The target is the secretion system C-terminal sorting domain-containing protein from Flammeovirga.

Target sequence: MLLENNSTENLSIFSNWRIYPTLVQDTTTVYPPIIGELFKVEIHSVKNNILLYKSTHKGNTEINCKDWPEGIYKIHIRQGNHKFCFRFLIHLL

Starting binder: QTLREKEEELFRFLDENYFEFIARLARRLMRTPPSEDEIDLLFEAVFLELVKRGAYRLPGYPRARRERMIEEFLRQIIRAKRKAQQQ

This is the structural model for those sequences.
Amino acid sequence: MLLENNSTENLSIFSNWRIYPTLVQDTTTVYPPIIGELFKVEIHSVKNNILLYKSTHKGNTEINCKDWPEGIYKIHIRQGNHKFCFRFLIHLL
Amino acid sequence: QTLREKEEELFRFLDENYFEFIARLARRLMRTPPSEDEIDLLFEAVFLELVKRGAYRLPGYPRARRERMIEEFLRQIIRAKRKAQQQ
Repeated sequence: MLLENNSTENLSIFSNWRIYPTLVQDTTTVYPPIIGELFKVEIHSVKNNILLYKSTHKGNTEINCKDWPEGIYKIHIRQGNHKFCFRFLIHLL
Repeated sequence: QTLREKEEELFRFLDENYFEFIARLARRLMRTPPSEDEIDLLFEAVFLELVKRGAYRLPGYPRARRERMIEEFLRQIIRAKRKAQQQ
């Protein structure tokens, strides 16, 4: 079982899910471990309990967060019977 | 290195290495067990306090010092949250 965390030092190309950046101003990108396999992405604001994004993709996916309120967000990824959850923060300077 | 890059590195460091520590502490410290959403909000608050204090050298501290600092901030945040809820 693989851990659900972005790992920069495992040296496996796309072996794990990655969200980058995780401190966000305008955009962040979902990097799936395998290009071409479908996955669903849902993103919600924790503080506001508002679903802001719901779409299906099969490759690197740029998420436009422009105008989303500041705060912590959760990305829920579903691929087949597998579920993954990641956090990012919108924090403007 | 820009201030934004320092903030990004700090957030990633905290998320990768201290989210579960903060979650365990919150469950121990709070009178009512916190939900997952409440833990996420507490985690955010700890990060923002570190930013406010300019604590970008946190990754270079010994583990014991990092844990004490995070626990102190978490305790302050929980106390402030409890006080605000009493109003």

All structures and effects on binding described here are computed predictions, not laboratory measurements.

What happens when the parent, meaning the best design so far, receives the edits E16D and E44A? Binder Glu16, on helix 1, has no lasting target contact, while Glu44, on helix 2, rests against the target's Gly71, Ile72 and Leu89.

Prediction: The pair is expected to reduce affinity, so the starting binder remains the parent. Asp16 stays out of contact, Ala44 reaches only Ile72, and binder Arg4 loses its original hydrogen bonds, though it forms another. Alanine is probably too short to cover this patch of the target's strands.

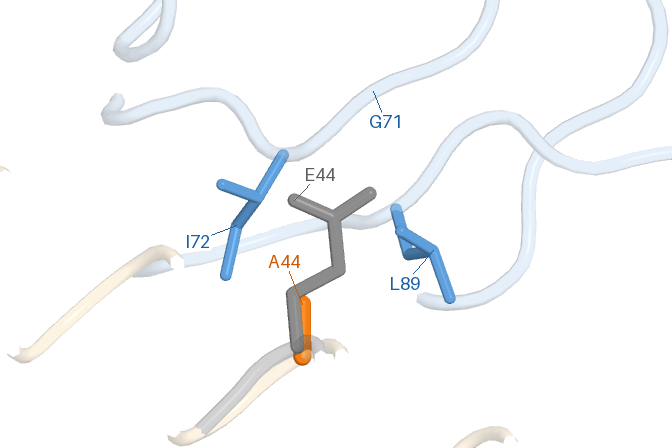
E44A, with the old side chain in gray, the new one in orange, and target Gly71, Ile72 and Leu89 in blue. These views use one predicted model apiece and draw its polar contacts as dashes; the text goes by what most predictions agree on, which may be fewer bonds.

How does a mutant with E8I and R12L fare? On helix 1, Glu8 lies against target Pro21 and Leu23, and Arg12 sits near the like charge of target Arg18.

Prediction: Affinity is expected to drop sharply, and the edits are discarded. No reliable bound arrangement emerges, so contacts cannot explain the loss. This loop may prefer a polar neighbor.

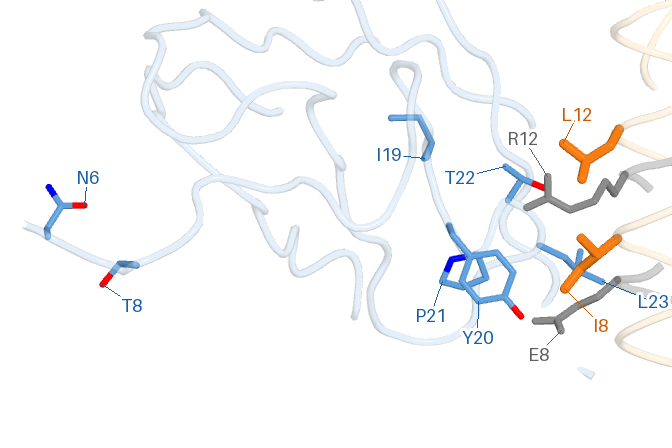
E8I and R12L beside target Tyr20, Pro21, Thr22 and Leu23.

What if E44D and L48V shorten two side chains on helix 2? Glu44 covers target Gly71, Ile72 and Leu89, and Leu48 meets target His91.

Prediction: These edits are expected to reduce affinity greatly, and the parent stands. Asp44 keeps only Ile72, and Val48 has no steady partner. Since aspartate retains the negative charge, the likely problem is lost reach at one or both positions.

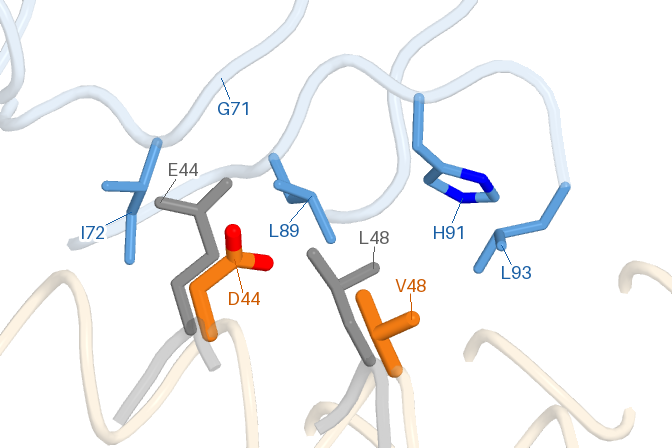
E44D and L48V with target Gly71, Ile72, Leu89 and His91.

What follows from E7D and D37L? Glu7, on helix 1, grazes target Leu23, His91 and Leu93, while Asp37, on helix 2, leans on target Val46.

Prediction: A large reduction in affinity is expected, so neither edit stays. Asp7 now meets Leu93 and Leu37 adds target Asn49, but binder Arg4 loses its hydrogen bonds to the backbone of target Val24 and His91. The added packing may not make up for them.

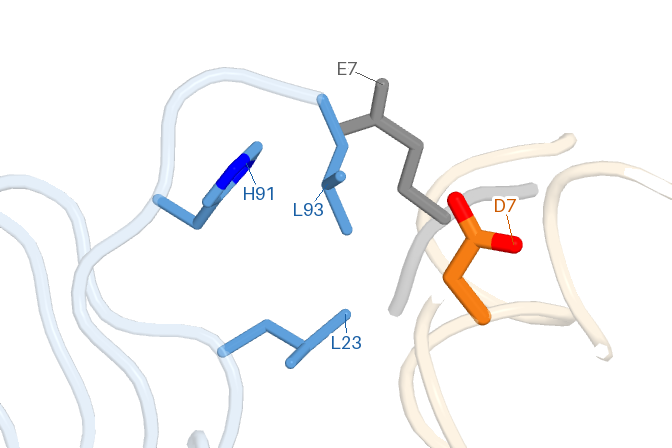
E7D near target Leu23, His91 and Leu93.

How do R4F and F19M, both on helix 1, affect the design? Besides making those backbone hydrogen bonds, Arg4 lies along target Leu23, Gln25 and Leu93. Phe19 contacts target Arg87.

Prediction: The mutant is expected to have reduced affinity and is set aside. Met19 still contacts Arg87, whereas Phe4 retains only Leu23. A phenyl ring cannot donate arginine's hydrogen bonds, which plausibly contributes to the loss.

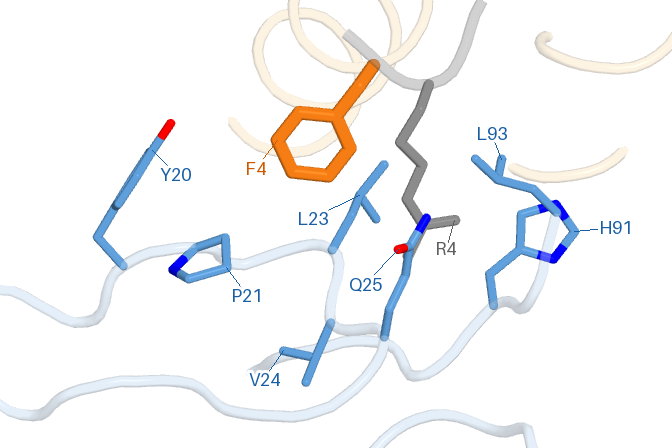
R4F among target Leu23, Val24, Gln25, His91 and Leu93.

What about F11N with R12T? Phe11, on helix 1, nestles against target Thr22, Phe88 and Leu89, and Arg12 is close to target Arg18.

Prediction: Together they are expected to reduce affinity, leaving the parent unchanged. Asn11 hydrogen bonds to Thr22 and touches target Leu23 but gives up Phe88 and Leu89, while Thr12 only brushes Thr22. A small amide seems a poor substitute for a ring on this hydrophobic surface.

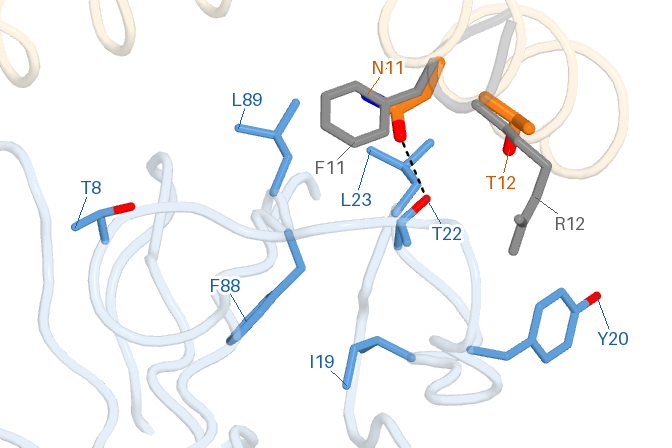
F11N and R12T with target Thr22, Leu23, Phe88 and Leu89.

What do two serines, R4S and D37S, bring? Arg4 bridges the target loops carrying Val24 and His91, and Asp37 touches target Val46.

Prediction: Reduced affinity is expected, and the edits are dropped. Ser4 makes no lasting contact, and Ser37 hardly reaches Val46. As with Phe4, the loss of arginine's long, hydrogen-bonding side chain is a likely cause.

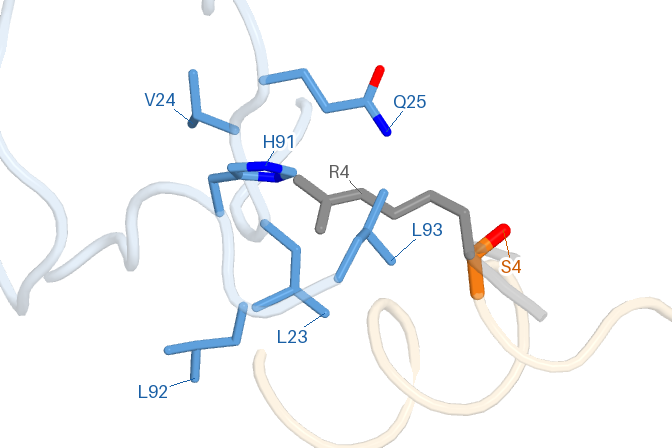
R4S near target Leu23, Val24, Gln25, His91 and Leu93.

What happens when F19L accompanies E44A? Phe19 sits against target Arg87, and Glu44 against target Gly71, Ile72 and Leu89.

Prediction: The combination is expected to reduce affinity strongly and is not kept. Leu19 preserves the Arg87 contact, but Ala44 again holds only Ile72, and binder Arg4 loses its backbone hydrogen bonds. This recurrence suggests that a gap at position 44 may alter how helix 1 is seated too.

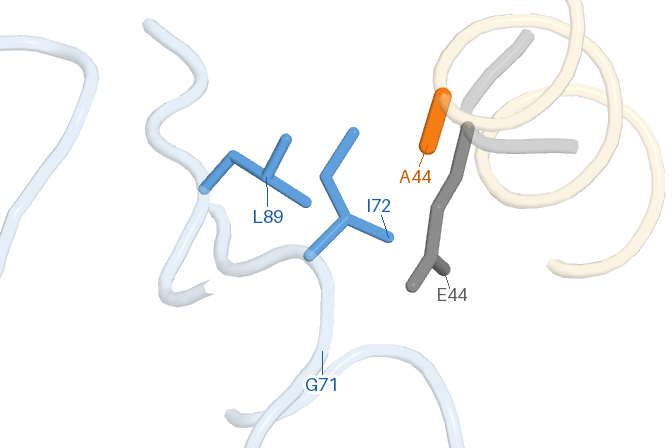
E44A facing target Gly71, Ile72 and Leu89.

How does the binder respond to F11H and E44M? Phe11 touches target Thr22 and Phe88, Glu44 touches target Gly71 and Ile72, and they share target Leu89.

Prediction: Expected affinity falls steeply, so the parent is retained. The mutant cannot be placed on the target with confidence. Changing both helices where they converge on Leu89 may be too disruptive, but there are no contacts to confirm it.

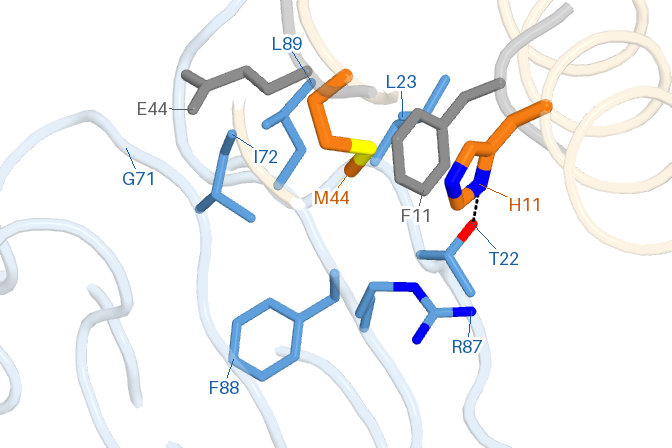
F11H and E44M around target Thr22, Ile72, Phe88 and Leu89.

What comes of removing two negative charges with E8Q and D37A? Glu8 rests on target Pro21 and Leu23, and Asp37 on target Val46.

Prediction: The edits are expected to enhance affinity, and this mutant becomes the parent. Gln8 stays against Leu23 and now hydrogen bonds to its backbone, while Ala37 only skims Val46. Unlike a carboxylate, an amide can donate a hydrogen bond, which may suit the loop's backbone, although the two edits' contributions cannot be separated.

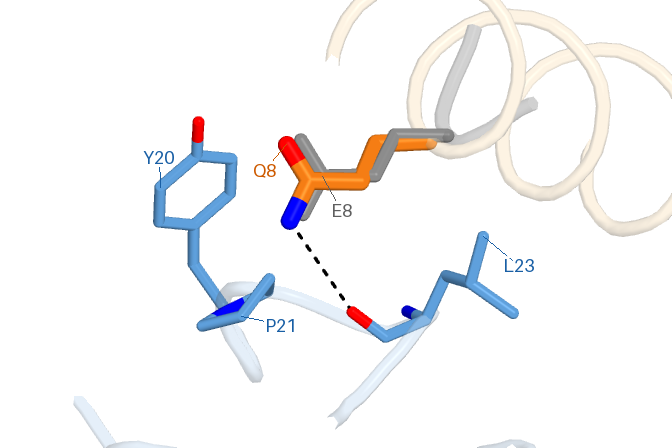
E8Q beside target Tyr20, Pro21 and Leu23.

What do D15L and E44Y do to this parent? Asp15, on helix 1, forms a salt bridge with target Arg87, and Glu44 still spans target Gly71, Ile72 and Leu89.

Prediction: They are expected to reduce affinity substantially and are left behind. Leu15 scarcely meets Arg87, and Tyr44 keeps Gly71 and Leu89 but loses Ile72, as does binder Phe43. Binder Asp40 picks up a salt bridge to Arg87, apparently too little to offset the lost charge pair and packing.

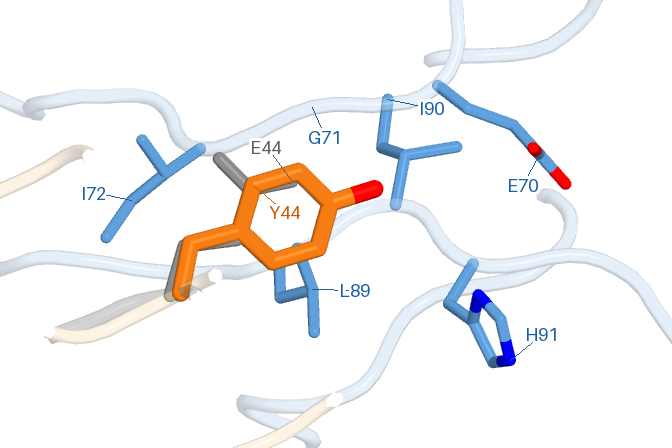
E44Y with target Gly71, Ile72 and Leu89.

What if D40Q and F43E move a negative charge along helix 2? Asp40 contacts target Val46 and forms a salt bridge with target Lys74, while Phe43 covers target Ile72.

Prediction: A severe loss of affinity is expected, and the parent carries on. No dependable complex is modelled. The edits remove the charge facing Lys74 and put one beside hydrophobic Ile72, and either could be costly.

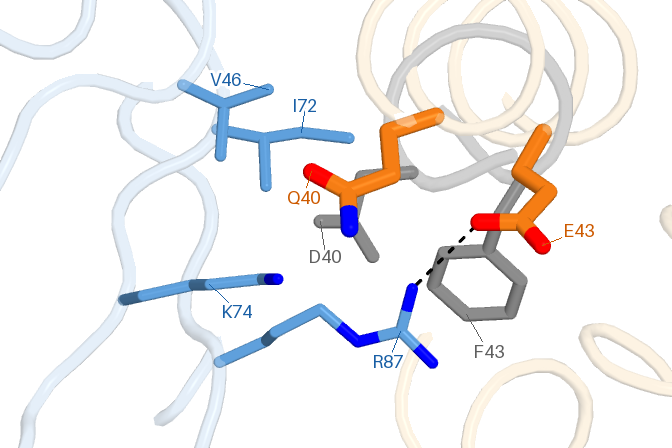
D40Q and F43E near target Val46, Ile72, Lys74 and Arg87.

How do D15F and F19Y play out? Both parent residues engage target Arg87, Asp15 through charge and Phe19 through packing.

Prediction: This pair is expected to reduce affinity greatly and is rejected. Phe15 lies against Arg87, Tyr19 makes only glancing contact, and binder Glu36 pairs with the arginine instead. Binder Asp40 loses its salt bridge to target Lys74, and binder Phe43 leaves target Ile72, suggesting that the added bulk unsettles helix 2.

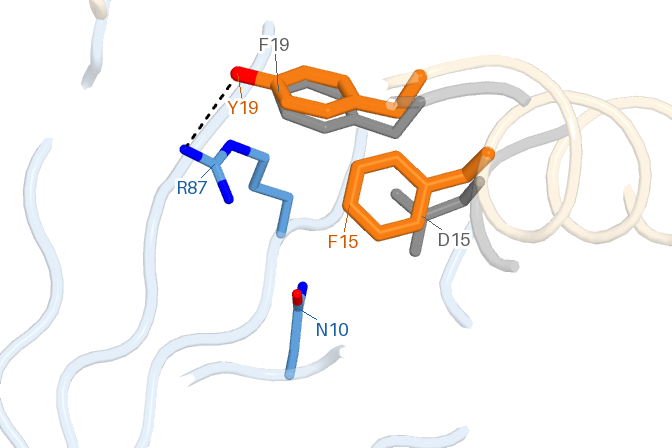
D15F and F19Y with target Asn10 and Arg87.

What is the effect of F11Y and D15W? Phe11 fits against target Thr22, Phe88 and Leu89, and Asp15 pairs with target Arg87.

Prediction: Much lower affinity is expected, so both edits are abandoned. The mutant's position on the target is uncertain. Tryptophan cannot form the salt bridge and tyrosine's hydroxyl may fit poorly, but these are inferences from chemistry alone.

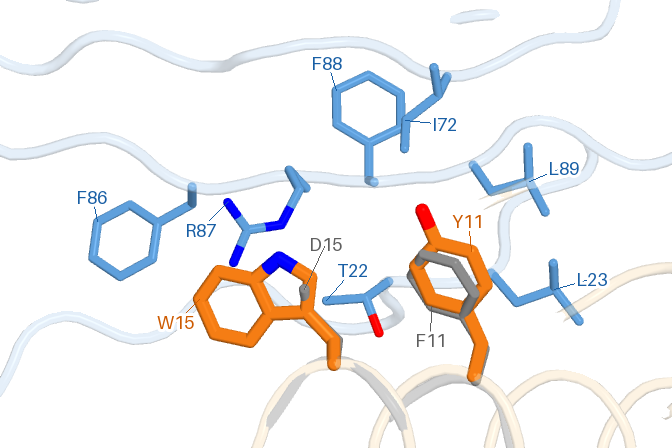
F11Y and D15W overlaid on the parent's pose, with target Thr22, Arg87, Phe88 and Leu89.

Where do E7L and R12Q lead? Glu7 lightly touches target Leu23, His91 and Leu93, and in this parent Arg12 just grazes target Thr22.

Prediction: Enhanced affinity is expected, making this mutant the new parent. Leu7 settles against Leu93, while Gln12 remains marginal at Thr22. Binder Gln8 gains packing with target Tyr20 and Pro21 and a hydrogen bond to the Thr22 backbone. The leucine pairing and closer fit to the loop probably both help, though neither edit is tested alone.

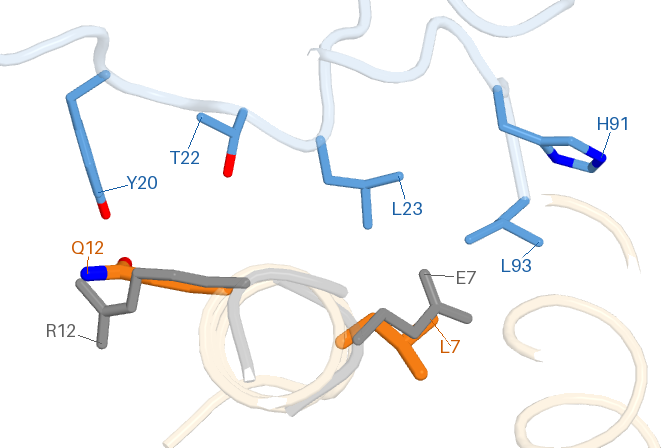
E7L and R12Q among target Tyr20, Thr22, Leu23, His91 and Leu93.

What results from L41R and E44Q? Leu41, on helix 2, contacts target Val46, and Glu44 lies across target Gly71, Ile72 and Leu89.

Prediction: The edits are expected to reduce affinity sharply, and the parent holds. Arg41 merely brushes target Val46 and Lys47, Gln44 keeps only Ile72, and binder Arg4 loses its backbone hydrogen bonds. Arginine may be unwelcome near Lys47, and length alone may not suffice at position 44, since glutamine matches glutamate in size.

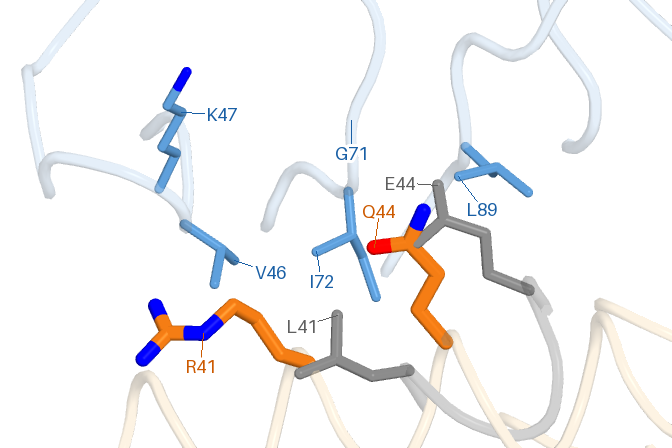
L41R and E44Q with target Val46, Lys47, Gly71, Ile72 and Leu89.

How do L41V and E44G compare with the parent? They trim the side chains that meet target Val46 and the target's Gly71, Ile72 and Leu89 patch, respectively.

Prediction: A large drop in affinity is expected, and the edits are not adopted. There is no trustworthy bound structure to inspect. Glycine offers no side chain for packing, and both new residues favor helices less, so helix 2 may suffer in shape as well as contact.

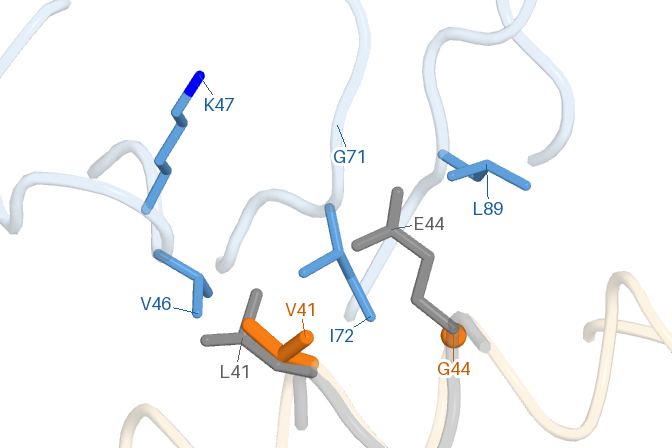
L41V and E44G beside target Val46, Lys47, Gly71, Ile72 and Leu89.

The best design overall carries E7L, E8Q, R12Q and D37A. Its interface is modelled with confidence, and together these edits are expected to enhance affinity over the starting binder.

Final binder: QTLREKLQELFQFLDENYFEFIARLARRLMRTPPSEAEIDLLFEAVFLELVKRGAYRLPGYPRARRERMIEEFLRQIIRAKRKAQQQ

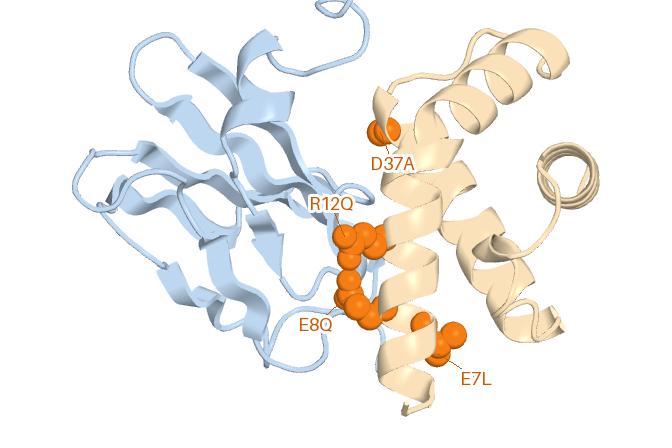
The final complex, with the target in pale blue, the binder in pale orange, and the E7L, E8Q, R12Q and D37A side chains as orange spheres.

The predictions favor a binder whose first helix offers long hydrogen-bond donors to the target's loops: Arg4 for the backbone of target Val24 and His91, and Gln8 for target Thr22 and Leu23. They also favor hydrophobic side chains alongside, with Leu7 against target Leu93 and Phe11 against target Phe88 and Leu89. Acidic binder residues Asp15 and Asp40 answer the target's Arg87 and Lys74, with binder Phe19 flanking the arginine.

On helix 2, the favored design keeps Glu44 across target Gly71, Ile72 and Leu89, surrounded by the binder's hydrophobic Leu41, Phe43, Phe47 and Leu48. Every mutant that replaces Glu44 has lower predicted affinity, though each also carries a second edit. With the same caution, the predictions argue against replacing binder Arg4 or Phe11, trading Asp15 for a bulky hydrophobic residue, or putting charge at positions 41 and 43. They leave more room at lightly engaged binder positions such as 7, 12 and 37, where the best design has uncharged side chains.